Target, profilin from Oncorhynchus: MYAKCIKDRLQWEPLADTCFHYDLFRLVTPTDGLHGNVVHHGKRGKSISSNANVSSLTLTRHTIQSLTKLIIMNQFQNLINDCLIDTKHVESAVILVAKTAAVTAASARFQVLPTQAQIFIDSFKHMTSTRERGFYFQDKSYTCVRADRNSIYCKCGTHGLILVKTALYIIVATYNDSMYPSVCVEAVEKLGRGMLMLLTA

Starting binder, a minibinder of 86 residues: MKRMLTSREADKKIIKRVLKIELLQENKYGLSEEEINKKIDKHLDDLVDKAYPVEQKYKNGELTLEEAKKESKKHMKEFKKKLEKN

Backbone model:
Amino acid sequence: MYAKCIKDRLQWEPLADTCFHYDLFRLVTPTDGLHGNVVHHGKRGKSISSNANVSSLTLTRHTIQSLTKLIIMNQFQNLINDCLIDTKHVESAVILVAKTAAVTAASARFQVLPTQAQIFIDSFKHMTSTRERGFYFQDKSYTCVRADRNSIYCKCGTHGLILVKTALYIIVATYNDSMYPSVCVEAVEKLGRGMLMLLTA
Amino acid sequence: MKRMLTSREADKKIIKRVLKIELLQENKYGLSEEEINKKIDKHLDDLVDKAYPVEQKYKNGELTLEEAKKESKKHMKEFKKKLEKN
Repeated sequence: MYAKCIKDRLQWEPLADTCFHYDLFRLVTPTDGLHGNVVHHGKRGKSISSNANVSSLTLTRHTIQSLTKLIIMNQFQNLINDCLIDTKHVESAVILVAKTAAVTAASARFQVLPTQAQIFIDSFKHMTSTRERGFYFQDKSYTCVRADRNSIYCKCGTHGLILVKTALYIIVATYNDSMYPSVCVEAVEKLGRGMLMLLTA
Repeated sequence: MKRMLTSREADKKIIKRVLKIELLQENKYGLSEEEINKKIDKHLDDLVDKAYPVEQKYKNGELTLEEAKKESKKHMKEFKKKLEKN
């Protein structure tokens, strides 16, 4: 469920009528796995098929689905790094699935526990409470300074916590005393608008 | 070369990365990551020209969130049809 990068691709035999469009991803190119930067080995052999040949196919399908998910989560990691962290004005960031609170990706050493992720999701559903109570997070009591239907800005002294909601995801970011809040906010909002307008899945 | 990016150039970078995620999630064409990148590069400017005004109208309050999503969905469907034509 959590974001990981992958390094390698596995080669697979295509299966004609039972293959998805993913069969065209089964190319004979052993160096193709470097686009993610990080390798995750998470194979699970959960085949229930009674057919002898289907057991091998089922394992292959599970591996392809797992690798595809990791490739996609690596793309979310690239969004965080390239669009947020590299500005030098975003300390930490995570992208959450709005429906499930699942973490798609997070910046290095930024841990958002499932309960905290759900609190962030729910804050957009209870805006009056969010404005009044803010957030307690990472041993800081953040006060809400602005909240609207798609954005929540909070502060704890020179530290900040920014939440931006899109249709499918919520971006959560922090800044510290060495960073300009306005640059952090702009970076997060710009990424949120791109995700809002273009991600339909 | 590390020049200052215009707002449009910065937006194109975000749009490209987000499109890659969308196409990988819904890749019913069976394209490799490299093929997806090439097709994005071929049609990116046209999509930006259509998607950027929708974003601006949403920012300015001219569209509601649901209206902006509906308009963006139309442009994404149009873009995806171009990917099918090779």

The site is a largely helical face of the target. It has a hydrophobic stretch from G194 to L199 and a neighboring patch formed by I72, F76 and L79, with charged D82, K190 and R193 alongside. The binder lays its first helix across this face, while its second and third helices meet the target around R193 to L198. Every structure and outcome here is computed, and nothing has been measured. Each step modifies the working design, meaning the best design so far.

We begin with R17N. In the binder's first helix, R17 rests on the target's L79 and forms a salt bridge with D82. Predicted affinity after the swap stands far above that of the starting binder, so this becomes the working design. N17 keeps L79, hydrogen-bonds to D82 and adds contact with C83. The binder also repositions, bringing its K73 to the backbone of the target's L199. A compact polar side chain probably lets the helix seat better than arginine does.

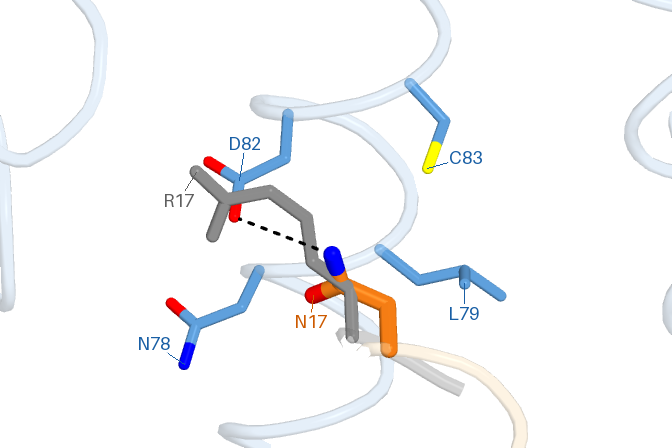
R17N beside the target's N78, L79, D82 and C83, with the old side chain gray, the new one orange and target residues blue. Here and below, any dashes link polar atoms that lie close in one sampled model; the text follows the consensus of the predictions, so the two can differ.

Next come S7Q and E22M, both in the first helix. S7 hydrogen-bonds to the target's K190, while E22 lies against L199 and hydrogen-bonds to T200, including its backbone. Once these swaps are made, the modelled interaction is badly undermined, and we discard them. Both new residues only graze the target, and the pose moves. Methionine cannot reproduce glutamate's hydrogen bonds, a plausible cause, though S7Q may share the blame.

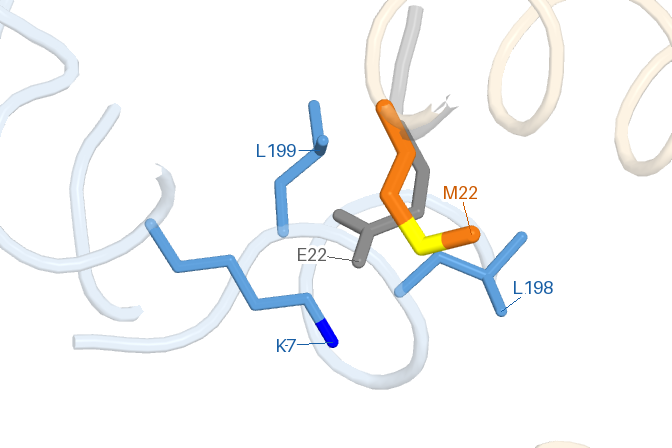
E22M near the target's K7, L198 and L199, with the old binder laid onto the new pose.

The following step pairs L5Q with E55D. L5 is a loop residue with no lasting target contact; E55, in the second helix, lies against the target's R193 and forms a salt bridge with it. Given these swaps, the binder is expected to bind about as well as before, and the working design stays. Q5 remains off the interface, and D55 keeps both interactions with R193. The shorter acid apparently still reaches its partner.

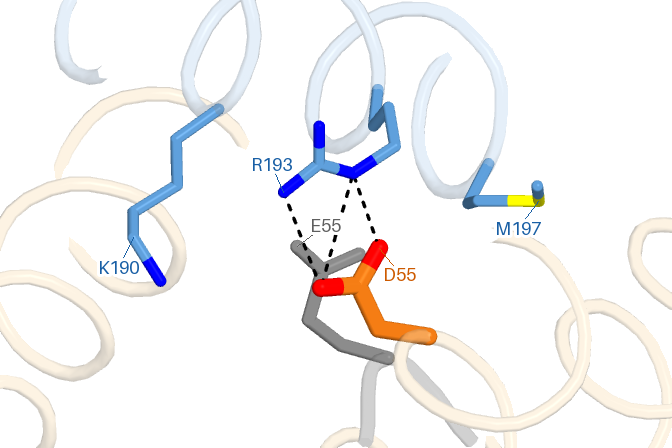
E55D with the target's K190, R193 and M197.

Now take E55F with K69Q, replacing the partner of the target's R193 and a third-helix lysine that rests on L196. For this variant, predicted affinity stays roughly level, and neither swap is kept. In a shifted pose, F55 spreads over the target's R193, G194 and M197, while Q69 hydrogen-bonds to the backbone of L196 and touches M197 and T200. These gains may offset the missing salt bridge, so an acid at 55 seems replaceable, at least alongside Q69.

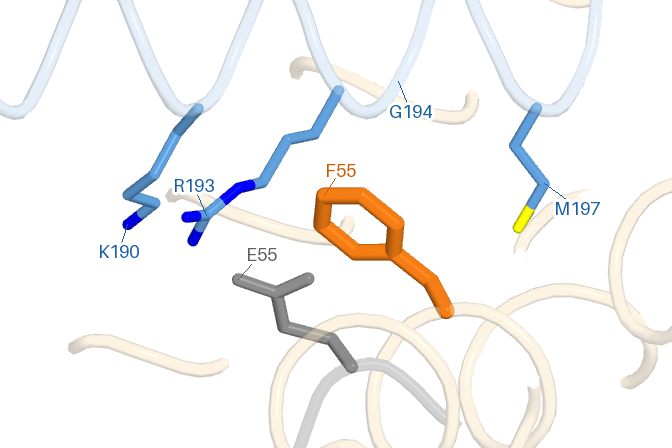
E55F with the target's K190, R193, G194 and M197.

K2E and E55I alter a loop residue with no regular target contact and, again, the partner of the target's R193. Relative to the working design, the pair seems in the model to strongly disfavor complex formation, and we drop it. E2 finds no partner, I55 scarcely reaches R193, and the binder moves. Isoleucine may fail because it offers neither an acid's charge nor phenylalanine's broad surface, although an effect of K2E cannot be excluded.

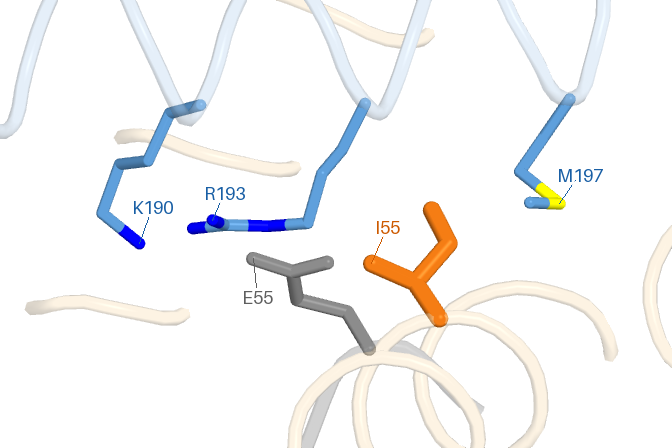
E55I with the target's K190, R193 and M197.

Consider V18Y with E55Y. V18, in the first helix, nestles among the target's G194, M195, L198 and L199, and E55 pairs with R193. Assuming the binder acquires both tyrosines, the complex is predicted to be much less stable, so they are set aside. The binder cannot be placed reliably, leaving no contacts to interpret. Crowding at 18 is a reasonable guess, since valine's surroundings look snug and an aromatic ring was tolerated at 55, but the swaps are not separated.

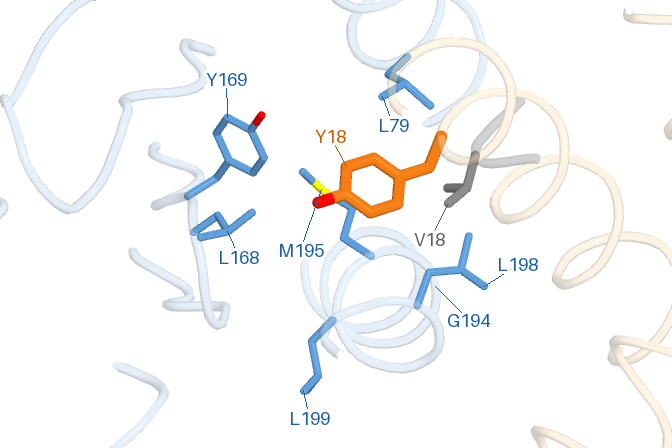
V18Y with the target's L79, L168, Y169, G194, M195, L198 and L199.

We turn to L5F and K73V. L5 sits off the interface, and K73, in the third helix, hydrogen-bonds to the backbone of the target's L199. Computed affinity after these swaps stands below that of the working design, which we retain. F5 makes no lasting contact, and V73 only brushes the target's M197. Valine lacks lysine's reach and its donor group, which may contribute, but the phenylalanine could matter too.

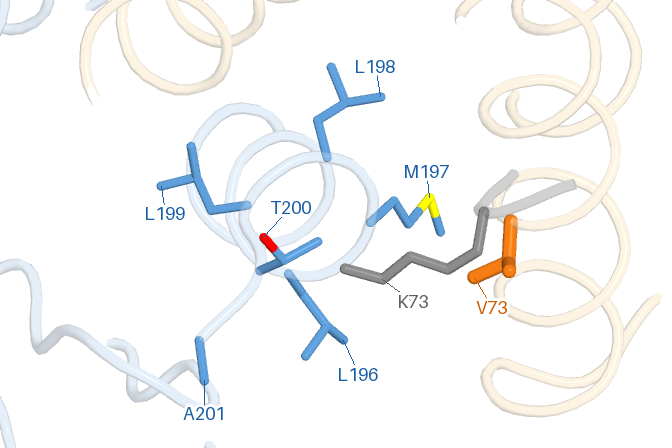
K73V beside the target's residues L196 through A201.

L24T changes a first-helix leucine that touches the target's I71, I72 and Q75. Once it is made, the predicted interaction is essentially preserved, and the working design is unchanged. T24 gives up I71, keeps the other contacts and adds a hydrogen bond to Q75. A polar bond seems to be a fair trade for some hydrophobic surface here.

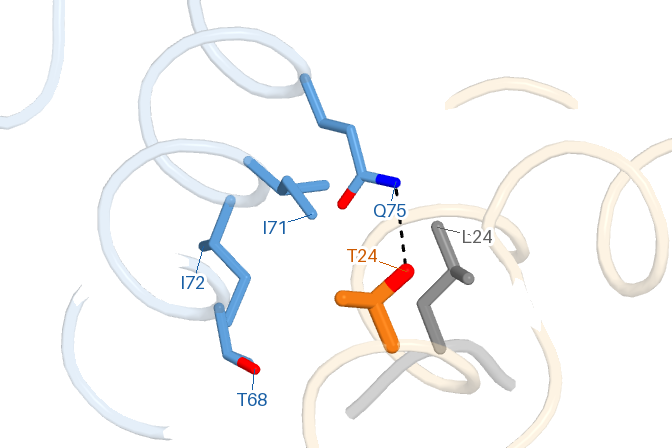
L24T with the target's T68, I71, I72 and Q75.

E22Q removes the charge from the residue that touches the target's L199 and hydrogen-bonds to T200. Given this swap, the binder is expected to bind worse, so E22 stays. Q22 still makes the hydrogen bonds but no longer packs against T200, and elsewhere the binder's N17 and K73 lose their hydrogen bonds. A carboxylate is a stronger acceptor than an amide, so it may hold this part of the helix more firmly.

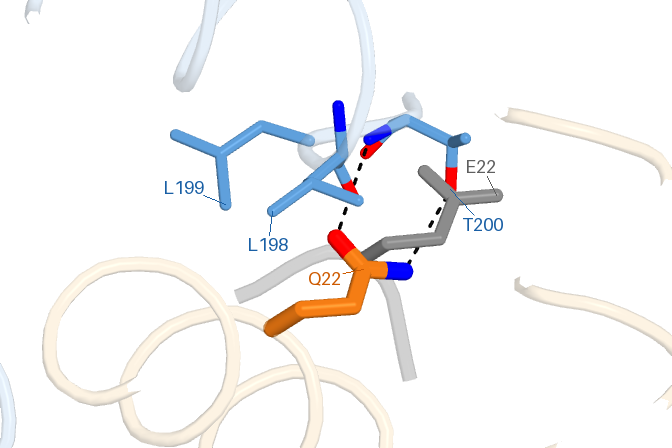
E22Q with the target's L198, L199 and T200.

Next are M4I, in the loop off the interface, and S7D, at the serine bonded to the target's K190. For this variant, computed affinity stays about level, and we do not adopt it. I4 makes no lasting contact. D7 forms a salt bridge with K190 but also approaches the target's E186, so attraction and repulsion may cancel. The hydrogen bonds from the binder's N17 and K73 disappear here too, which warns against treating either as indispensable.

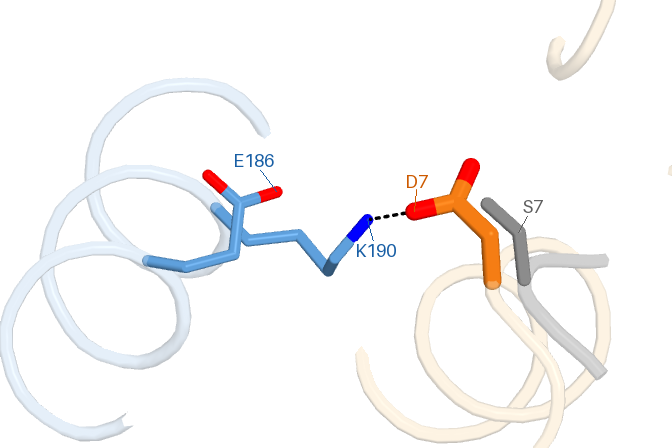
S7D with the target's E186 and K190.

D11L and I14L lie about a turn apart on the first helix. D11 forms a salt bridge with the target's K190, and I14 sits against C83, K190 and L191. The pair seems to disfavor complex formation in the prediction, and is dropped. L14 keeps isoleucine's partners, whereas L11 has none, and the pose shifts. The lost charge pair is the likelier cause, though this step alone cannot establish it.

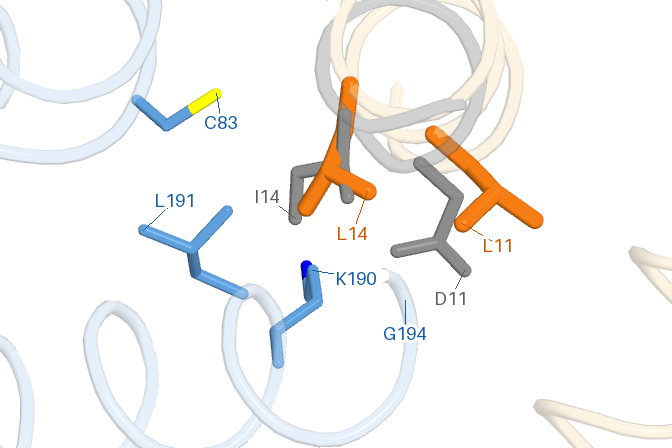
I14L and D11L with the target's C83, K190, L191 and G194.

N17Q adds a methylene to the residue that touches the target's L79 and C83 and hydrogen-bonds to D82. Assuming the binder acquires it, the modelled complex will be far less stable, so N17 remains. Q17 still reaches L79 and D82, but it loses C83 and the binder shifts. Glutamine and arginine are both longer than asparagine, and both fare much worse, which suggests that length matters more here than simply having a bond to D82.

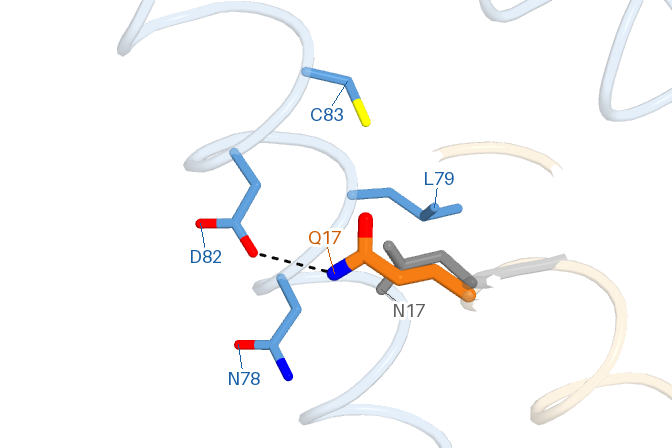
N17Q near the target's N78, L79, D82 and C83, with the old binder laid onto the new pose.

Now combine I14Q with E22D. I14 lies on the target's C83, K190 and L191, and E22 engages L199 and T200. Predicted affinity after these swaps stands far below that of the working design, and both are discarded. With the pose displaced, Q14 loses K190 and D22 keeps only L199. Aspartate is probably too short to reach T200, and glutamine may suit a partly hydrophobic patch poorly; either could contribute.

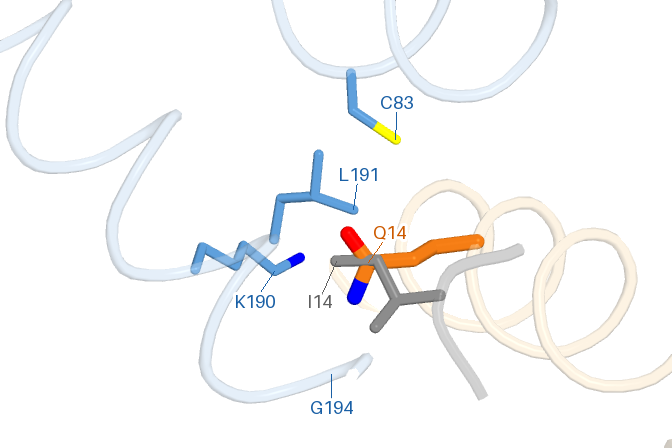
I14Q with the target's C83, K190, L191 and G194.

D11Y replaces only the aspartate paired with the target's K190. Once it is made, the computed interaction is undermined, and we keep D11. Y11 finds no lasting partner, the binder shifts, and its N17 and E22 lose contacts as well. Together with the leucine variant, this suggests that the salt bridge helps hold the first helix in register.

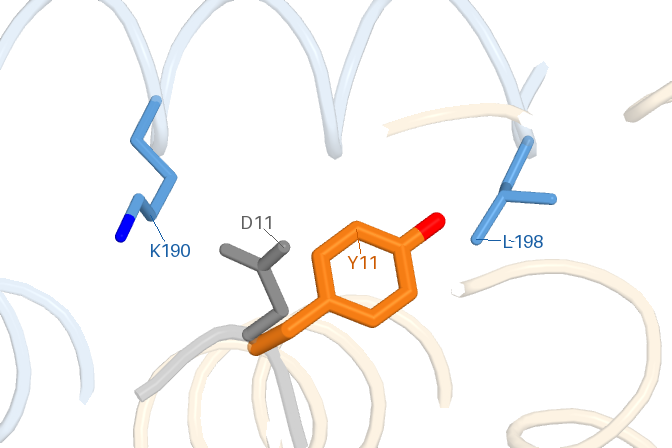
D11Y with the target's K190 and L198.

The next step joins L24T to L65E. L24 touches the target's I71, I72 and Q75, and L65, in the third helix, rests on L196. Given both swaps, the binder is predicted to bind better, and this becomes the working design. T24 touches I72 and hydrogen-bonds to Q75, while E65 still rests on L196. The binder's A10 and E55 gain interactions with the target's K190, and its V54 meets M197. Because L24T alone was neutral, the gain points to L65E or to the combination, though the contacts at 65 do not explain it.

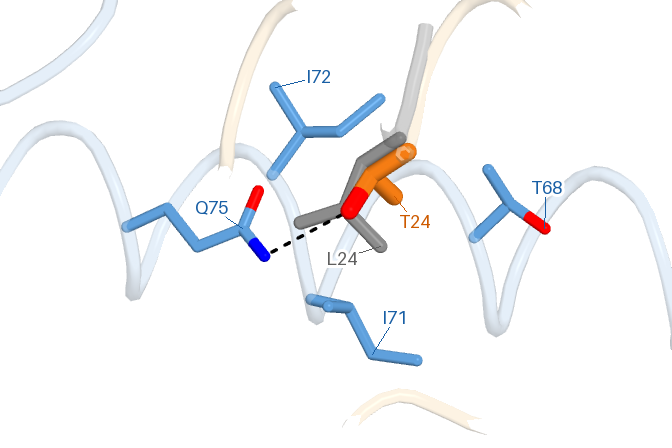
L24T with the target's T68, I71, I72 and Q75.

The best design overall carries R17N, L24T and L65E, and is predicted to bind far better than the starting binder, with a confidently modelled interface.

Final binder: MKRMLTSREADKKIIKNVLKIELTQENKYGLSEEEINKKIDKHLDDLVDKAYPVEQKYKNGELTEEEAKKESKKHMKEFKKKLEKN

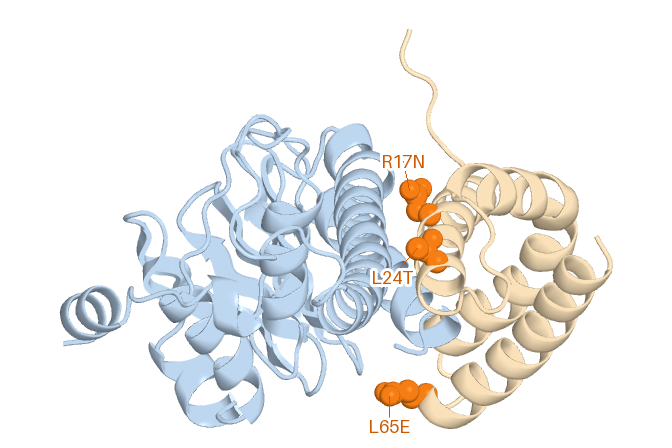
The whole final complex, with the target pale blue, the binder pale orange and side chains that differ from the start as orange spheres.

What does this target want? The predictions favor a first helix that presents aliphatic side chains at 14, 18 and 21 to the target's hydrophobic surface, with I15 and M76 covering its L198, although of these only 14 and 18 were varied, and only in paired swaps. Around that core they favor well-fitted polar residues: aspartate at binder position 11 for the target's K190, asparagine at 17 beside D82 and C83, and glutamate at 22 for T200. Binder position 55, facing R193, accepts either acid, or phenylalanine in the company of Q69. Position 24 takes leucine or threonine, and threonine there with glutamate at 65 gives the best predicted result.

The predictions argue against long side chains at 17, leucine or tyrosine in place of the acid at 11, and changing the length or charge of E22. With less certainty, because the swaps came in pairs, they also disfavor glutamine at 14, a bulky ring at 18, isoleucine at 55 and valine at 73.